# Refining a nanobody against the flagellar protein FliT

The starting design is a 116-residue nanobody (VHH) that sits against a largely helical surface of FliT, a flagellar protein from unclassified Zetaproteobacteria.

Target sequence: MNNLSFEQQLKRCQDALDTFNQCIRKRNWARLEVNGNAINREMKQLQLLFAKAPDLDVEMQNRMRYLEIKFRRVQRQLAAQMGAVQEDLVMLERGIRRADTIRATLHG

Starting nanobody: EVQLVESGGGLVQAGGSLGLSCSASGLILEGGENGWYRQAPGKQREFVARILGEFFIAYADTVKGRFTISRDNAKNTVYLQMNSLKPEDTAVYYCSSRLSPDDEYWGQGTLVTVSS

Co-folded model of the target and the binder:
Amino acid sequence: MNNLSFEQQLKRCQDALDTFNQCIRKRNWARLEVNGNAINREMKQLQLLFAKAPDLDVEMQNRMRYLEIKFRRVQRQLAAQMGAVQEDLVMLERGIRRADTIRATLHG
Amino acid sequence: EVQLVESGGGLVQAGGSLGLSCSASGLILEGGENGWYRQAPGKQREFVARILGEFFIAYADTVKGRFTISRDNAKNTVYLQMNSLKPEDTAVYYCSSRLSPDDEYWGQGTLVTVSS
Repeated sequence: MNNLSFEQQLKRCQDALDTFNQCIRKRNWARLEVNGNAINREMKQLQLLFAKAPDLDVEMQNRMRYLEIKFRRVQRQLAAQMGAVQEDLVMLERGIRRADTIRATLHG
Repeated sequence: EVQLVESGGGLVQAGGSLGLSCSASGLILEGGENGWYRQAPGKQREFVARILGEFFIAYADTVKGRFTISRDNAKNTVYLQMNSLKPEDTAVYYCSSRLSPDDEYWGQGTLVTVSS
């Protein structure tokens, strides 16, 4: 009936989440931010459509709940990956400082 | 036994604010769509606000910018913060929770009266 654009937007959200998950599985960190921004854009559009839509039937509500579960999982995965990257940078920086200290001691 | 219990209703001057609460027992609110509806005397029950998960929130046009729905999953409670109240907001306010077509639950309502 009049749910065509809403269903199309739901599909766009699902496709964006799938693309993001592929980036995680393949460790394609170069594409992570771009794909994360795409998910946020698509979910915002779906949120705007939800705010305007009449009551949704239960099937559509279930699809929305499932989408949100996937979205929250993606956000947790992104946070974990960004945390792991930050931790690796901290460990590298500490290693560089230790190496510099040893080098200075030997030459100094 | 499932119960939804609204509280926080009362009399308030136009321009004022009220916060409504809806506490649930026998039912986990996070698992479904939670909403607020209202019914003024002689009128049909009308949609006010709804929340699905944490990301999807909708309001009736007549309350946008003045009312805010939220949910505290730890307290199993959904809220409606009502600001800039108008006499037209006078109604019995009902909370709802819908898990499926056969699992829709309603509270008994709380009266909000906004005097001019």

All structures and outcomes described here are computed predictions, untested by experiment. Residues are numbered sequentially along each chain, without an antibody numbering scheme.

CDR2 supplies most of the interface. Binder F56 lies against target L46, Q47, F50 and M64, and binder L52 against target F50, Q61, M64 and R65. Binder F55 covers target M43, Q47, E68 and F71, while its backbone hydrogen-bonds to Q47 and E68. The backbone of binder E54 also bonds to target E68, bringing the acidic side chains close together.

Binder A58 rests on target F50 and A51, and binder R50 meets target F50 while hydrogen-bonding to the target backbone at A53 and P54. In the other loops, binder E33 (CDR1) touches and hydrogen-bonds to target Q61, and binder P101 (CDR3) contacts target V58.

Each round modifies the working design, meaning the best design so far, and is judged against it.

## Round 1: G53→I

The substitution G53→I in CDR2 makes predicted affinity much lower. The glycine only grazes target E68, and with isoleucine the nanobody cannot be placed with confidence. Glycine fits tight spaces and backbone turns that a β-branched residue cannot, so crowding or loop strain is a plausible cause. G53 stays.

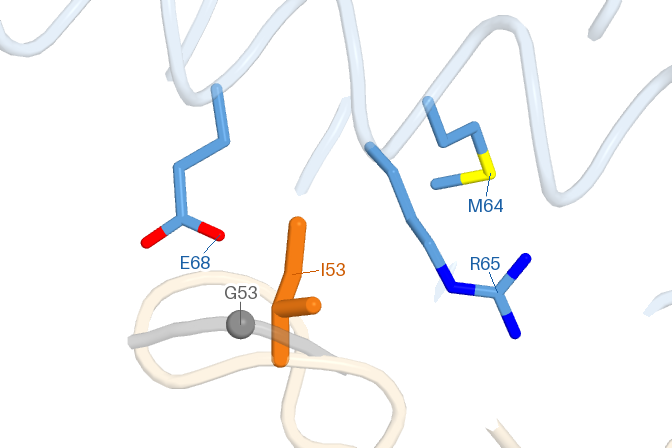
G53→I, with the old residue in gray, the new side chain in orange and target M64, R65 and E68 in blue. Each close-up shows one of several predicted models, with close polar atoms joined by dashes; the text counts only contacts that most of the models share.

## Round 2: A58→Y

With A58→Y in CDR2, the nanobody is a poorer predicted binder. The alanine methyl group sits against target F50 and A51, whereas the tyrosine variant has no reliable binding position. A phenol ring may need more room than this spot offers, and alanine is retained.

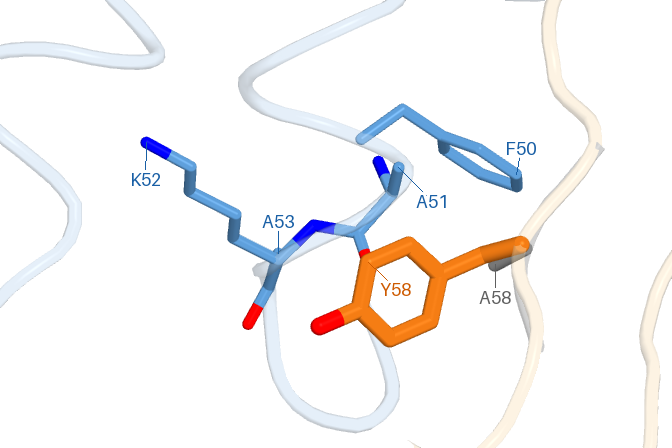
A58→Y laid onto the earlier design's pose, beside target F50, A51, K52 and A53.

## Round 3: L99→Q

In CDR3, L99→Q is predicted to be advantageous. The leucine makes only marginal contact with target R65, and the glutamine equally little with target V58, so the contacts do not explain the gain. A polar amide may simply suit the edge of the interface better. Q99 enters the working design.

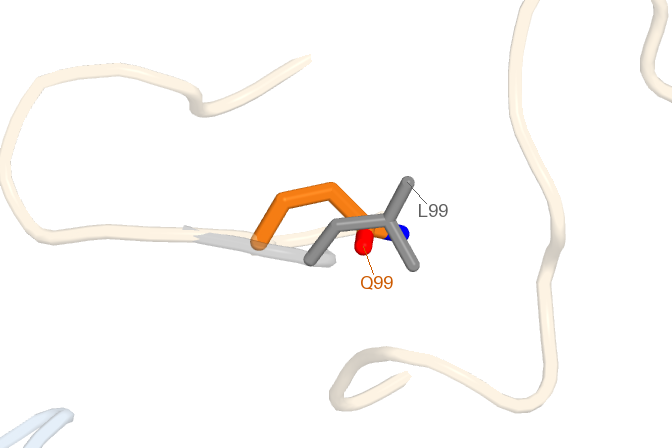
L99→Q, with no target residue near enough to be drawn.

## Round 4: F56→Q

After F56→Q in CDR2, the modelled interaction gets much weaker. The phenyl ring occupies a mostly nonpolar patch formed by target L46, Q47, F50 and M64, and without it no dependable complex emerges. Glutamine probably covers this patch poorly, since its amide is costly to remove from water. F56 is kept.

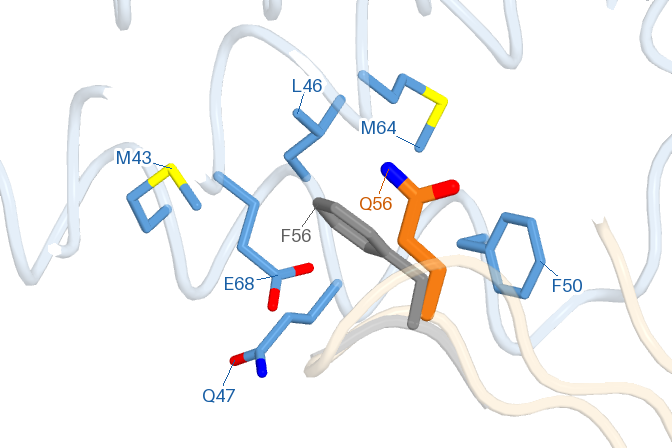
F56→Q laid onto the earlier design's pose, among target M43, L46, Q47, F50, M64 and E68.

## Round 5: G31→T and R50→F

Together, G31→T in CDR1 and R50→F in CDR2 lower predicted affinity. Binder T31 gains a backbone hydrogen bond to target R65, which the glycine scarcely reaches. At binder position 50, arginine lies against target F50 and bonds to the backbone of target P54, but phenylalanine makes no lasting contact. That loss is the likelier cause, although neither substitution is tested alone. Both are discarded.

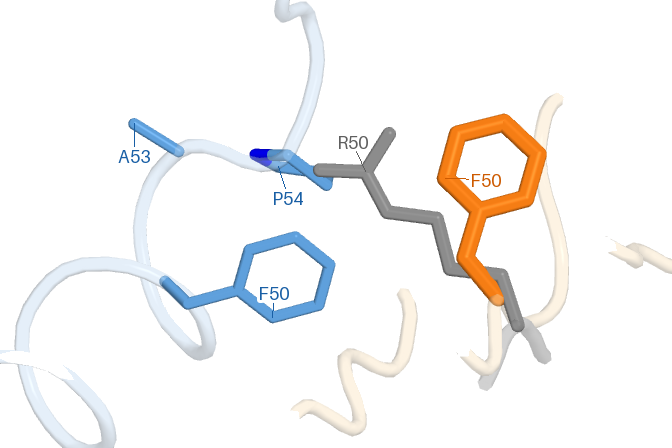
Binder R50→F beside target F50, A53 and P54.

## Round 6: L52→W

The CDR2 substitution L52→W is predicted to be tolerated, with little net change. Tryptophan keeps the leucine's contacts with target F50, Q61, M64 and R65, extends to target L56 and E68, and hydrogen-bonds to Q61.

The nanobody also moves. Binder F56 now reaches target F6, L10 and E68, but binder E33 loses its hold on target Q61, and binder R50 its bond to the backbone of target P54. Gains and losses appear to cancel, and the working design keeps L52.

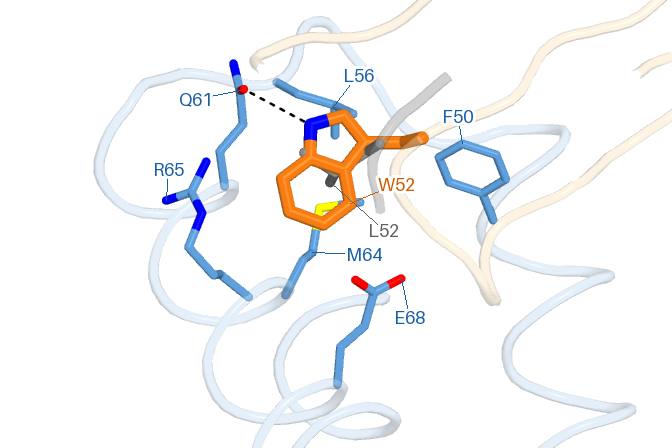
L52→W among target F50, L56, Q61, M64, R65 and E68.

## Round 7: G31→Y and R98→T

Pairing G31→Y in CDR1 with R98→T in CDR3 leaves predicted affinity about the same. Binder Y31 adds a backbone hydrogen bond to target R65. In the working design, binder R98 bonds to the backbone of target L56 and leans on target V58, whereas the shorter threonine only brushes target V58 and Q61. The effects may offset each other, or both may be small. Neither substitution is carried forward.

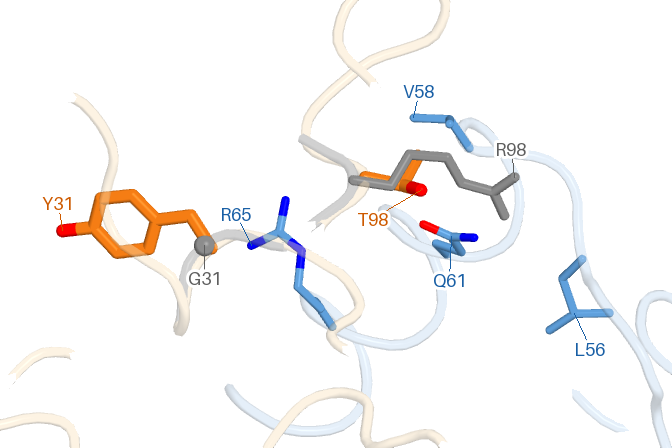
R98→T and G31→Y with target L56, V58, Q61 and R65.

## Round 8: F56→I

The F56→I variant is a far poorer predicted binder. It has no trustworthy placement, whereas phenylalanine settles against target L46, Q47, F50 and M64. Isoleucine is also nonpolar, which suggests that hydrophobicity is not enough and that the patch needs the breadth of a flat ring. The substitution is dropped.

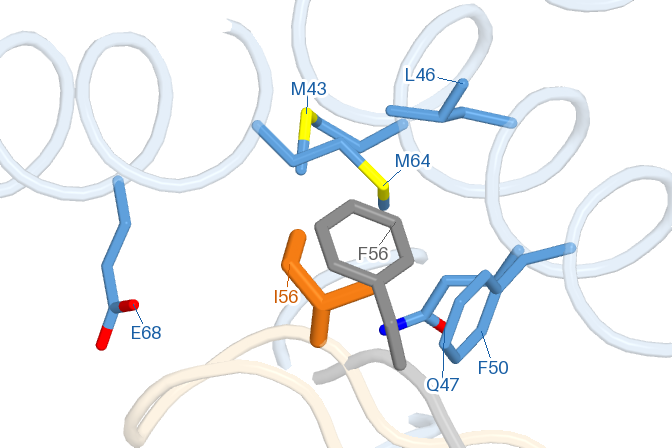
F56→I with target M43, L46, Q47, F50, M64 and E68.

## Round 9: L52→Y

With L52→Y, the modelled interaction gets weaker. Tyrosine still meets target F50, Q61 and M64 and adds a hydrogen bond to the Q61 backbone, but gives up target R65. Elsewhere, binder F56 gains contact with target E68, while binder E33 stops resting on target Q61. The new bond apparently does not repay the disturbed packing, so L52 remains.

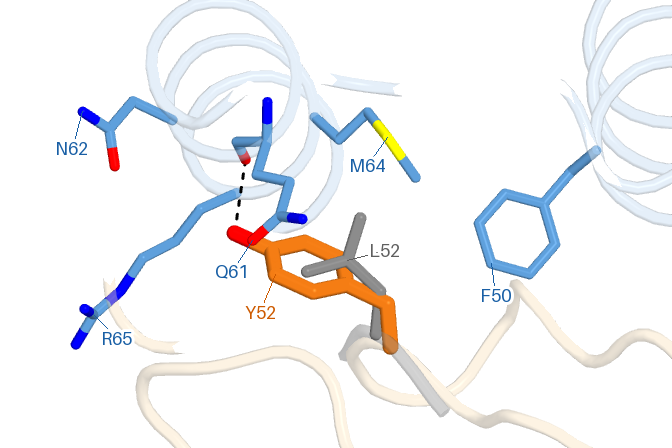
L52→Y near target F50, Q61, N62, M64 and R65.

## Round 10: F56→M

The substitution F56→M is predicted to be severely damaging. Methionine reaches the same target residues as the ring: L46, Q47, F50 and M64. However, the nanobody shifts, and packing is lost between binder E33 and target Q61, and between binder L52 and target Q61 and R65. The rigid ring may therefore help seat its neighbours in a way that a flexible chain cannot. Phenylalanine stays.

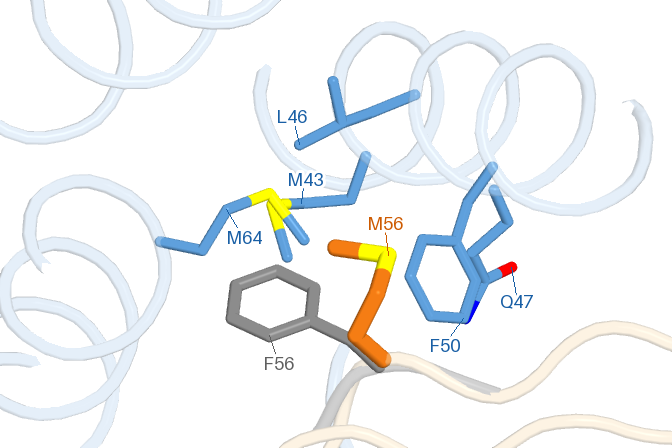
F56→M with the old binder laid onto the new pose, beside target M43, L46, Q47, F50 and M64.

## Round 11: F56→A

For F56→A, predicted affinity is much lower, and no bound arrangement is modelled with confidence. A methyl group presumably leaves bare most of the surface that phenylalanine covers on target L46, Q47, F50 and M64. The working design is unchanged.

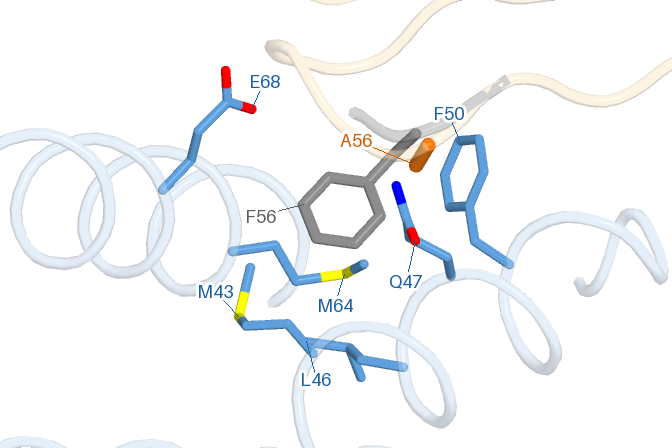
F56→A laid onto the earlier design's pose, with target M43, L46, Q47, F50, M64 and E68.

## Round 12: G31→K and P101→E

Combining G31→K in CDR1 with P101→E in CDR3 gives a better predicted binder. The lysine, like the glycine, hardly contacts target R65. The glutamate preserves the proline's contact with target V58 but lies near the similarly charged target D57, and binder E54 loses a contact with target R72.

These contacts offer no explanation for the gain, which cannot be assigned to either substitution alone. K31 and E101 both join Q99 in the working design.

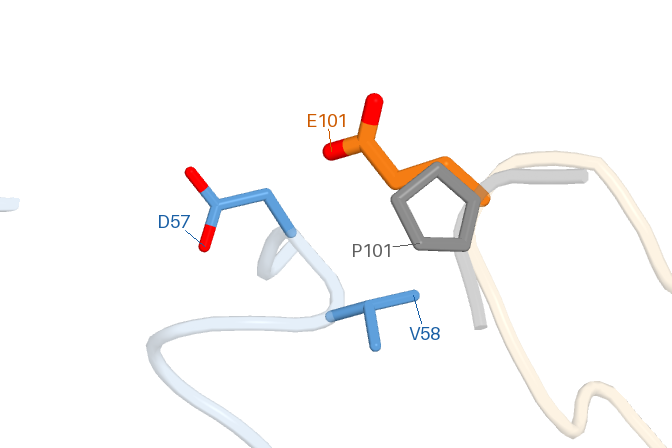
P101→E next to target D57 and V58.

## Round 13: R98→L

In CDR3, R98→L lowers predicted affinity. Arginine and leucine both rest against target V58, so the contacts leave the decline unexplained. The removal of a positive charge or the addition of nonpolar bulk might affect the loop itself. R98 is retained.

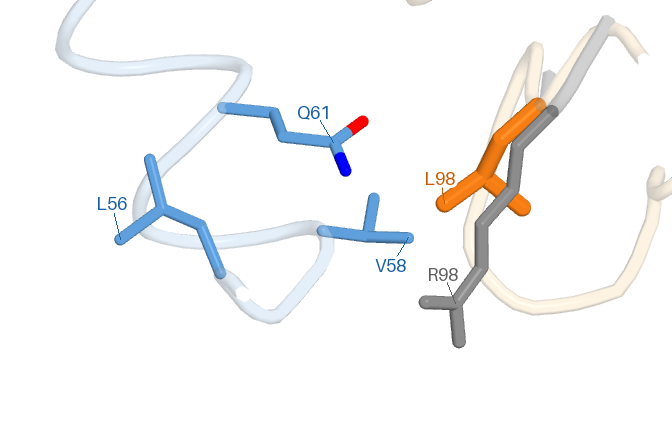
R98→L near target L56, V58 and Q61.

## Round 14: K31→D

The CDR1 substitution K31→D is predicted to be damaging. Lysine only skims target R65, while aspartate forms both a salt bridge and a backbone hydrogen bond with it, so the contacts alone would suggest the opposite result. Salt bridges at an interface's edge often contribute little because water already stabilizes both charges, though that does not account for a loss. K31 stays.

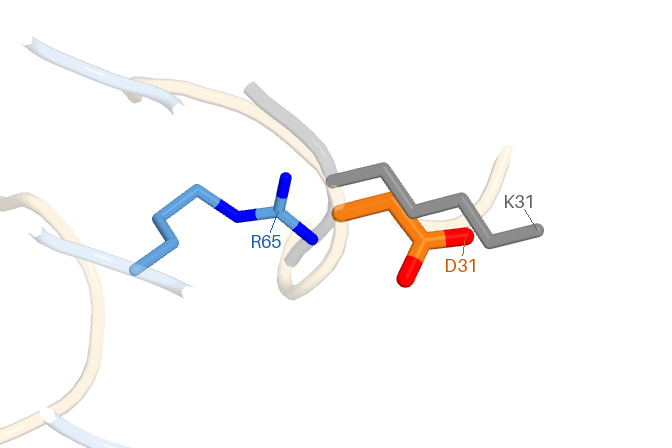
K31→D beside target R65.

## Round 15: L52→Y and R98→L

When L52→Y and R98→L are made together, the modelled interaction gets much weaker. Binder Y52 contacts target Q61, M64 and R65 and bonds to the Q61 backbone, but lacks the leucine's contact with target F50. Binder L98 still meets target V58. Packing is also lost between binder F55 and target Q47, and between binder E101 and target V58.

Each substitution is unfavorable alone in an earlier round, and their costs seem to accumulate. Neither is kept.

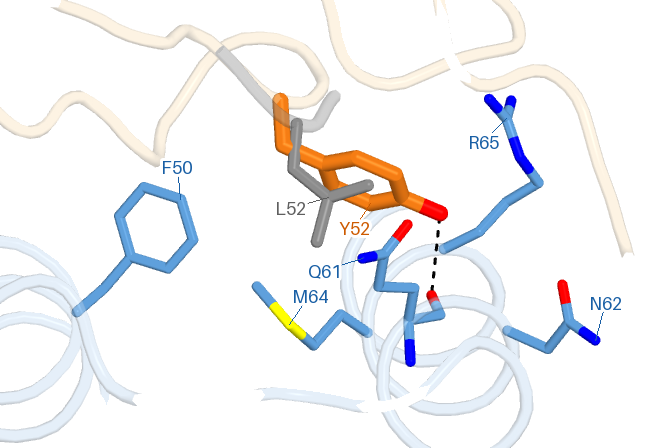
L52→Y among target F50, Q61, N62, M64 and R65.

## Round 16: E54→G

With E54→G in CDR2, predicted affinity is essentially unchanged. Glycine removes the negative charge near target E68 and preserves the backbone hydrogen bond to it. Meanwhile, the backbone bond to target Q47 passes from binder F55 to binder I57. Position 54 seems to act mainly through its backbone, and with no clear gain E54 remains.

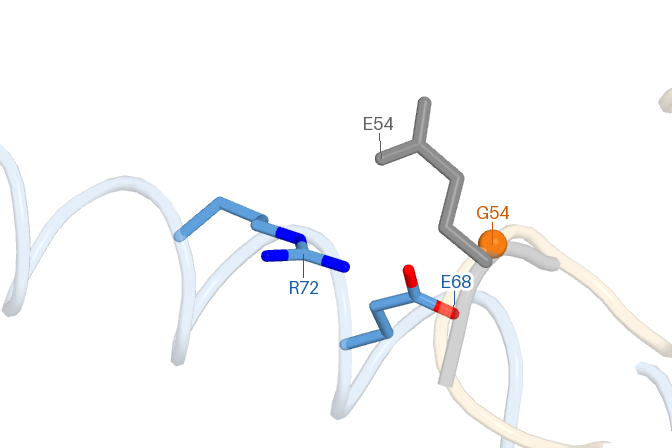
E54→G with target E68 and R72.

## Round 17: L52→F

The substitution L52→F yields a poorer predicted binder. Phenylalanine touches target F50, Q61, M64 and R65, just as leucine does. Nearby, binder F56 gains contact with target E68 and the charge of binder E54 is no longer close to it, but binder F55 loses its packing against target Q47.

The ring may disturb the fit of CDR2. Size alone is an unlikely reason, since the larger tryptophan is tolerated in a shifted pose. Leucine is kept.

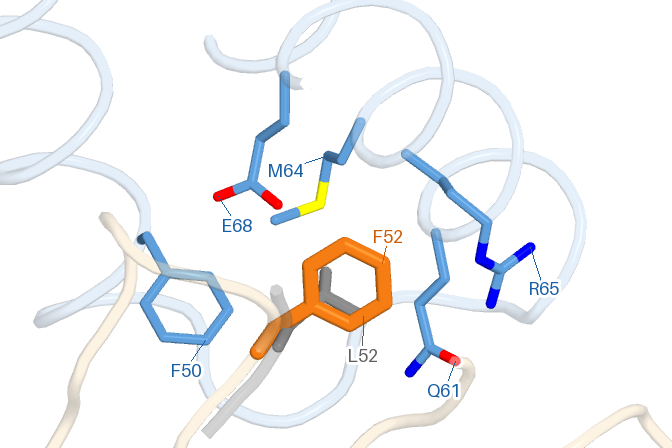
L52→F beside target F50, Q61, M64, R65 and E68.

## Round 18: F55→M

After F55→M in CDR2, predicted affinity is higher. In the working design, phenylalanine lies against target Q47, E68, F71 and R72. Methionine exchanges R72 for target M43, keeps the other contacts, and preserves the backbone hydrogen bonds to target Q47 and E68. Its flexible, nonpolar chain may fit more comfortably against target M43 and F71. M55 is carried forward.

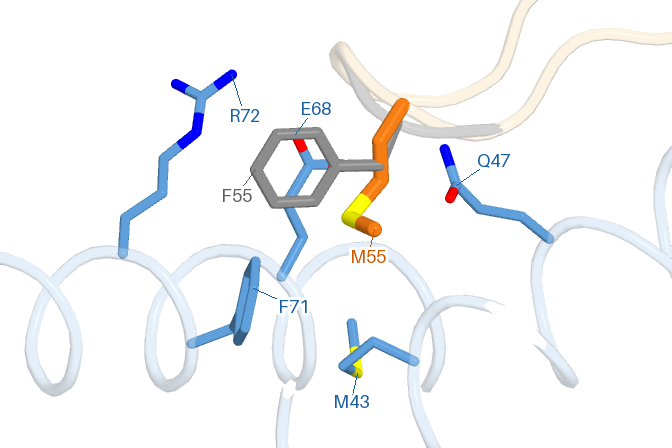
F55→M among target M43, Q47, E68, F71 and R72.

## Round 19: S100→N

The CDR3 substitution S100→N is predicted to be roughly neutral. Serine and asparagine are both small and polar, and each makes only glancing contact with target V58, which probably explains the similar result. The working design keeps S100.

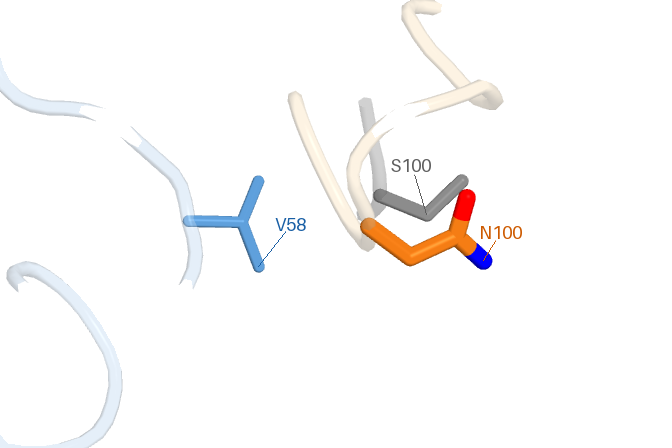
S100→N near target V58.

## The final design: G31→K, F55→M, L99→Q and P101→E

The best design overall is the one reached in round 18. It is a far better predicted binder than the starting nanobody, although confidence in its modelled interface is only moderate.

Final nanobody: EVQLVESGGGLVQAGGSLGLSCSASGLILEKGENGWYRQAPGKQREFVARILGEMFIAYADTVKGRFTISRDNAKNTVYLQMNSLKPEDTAVYYCSSRQSEDDEYWGQGTLVTVSS

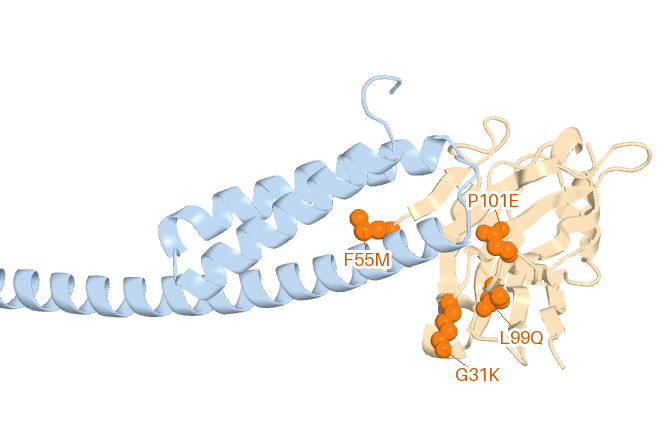
The final complex, with the target in pale blue, the binder in pale orange and the side chains that differ from the start as orange spheres.

## What FliT wants from a binder

The predictions favor an interface carried by CDR2, centred on the nonpolar surface around target L46, F50 and M64. Binder position 56 calls for phenylalanine: glutamine, isoleucine, methionine and alanine all sharply lower predicted affinity, and other aromatic residues are untested. At binder position 55, facing target M43 and F71, flexible methionine is preferred to phenylalanine. Leucine suits binder position 52, where tryptophan only matches it and tyrosine and phenylalanine fall short.

Around this core, the predictions favor small residues at binder G53 and A58, and probably arginine at binder position 50, within reach of the target backbone at A53 and P54. The final model also retains hydrogen bonds from binder E33 to target Q61 and from the CDR2 backbone to target Q47 and E68. At the edge, polar or charged binder residues are favored: R98 over leucine, Q99, and K31 with E101 as a pair. Binder positions 54 and 100 each tolerate the alternative tried.

The changes to avoid in the binder, according to the predictions, are removing the ring at position 56, adding bulk at 53 or 58, and placing aspartate at 31 or leucine at 98. An added hydrogen bond or salt bridge to target Q61 or R65 is not in itself a sign of higher predicted affinity.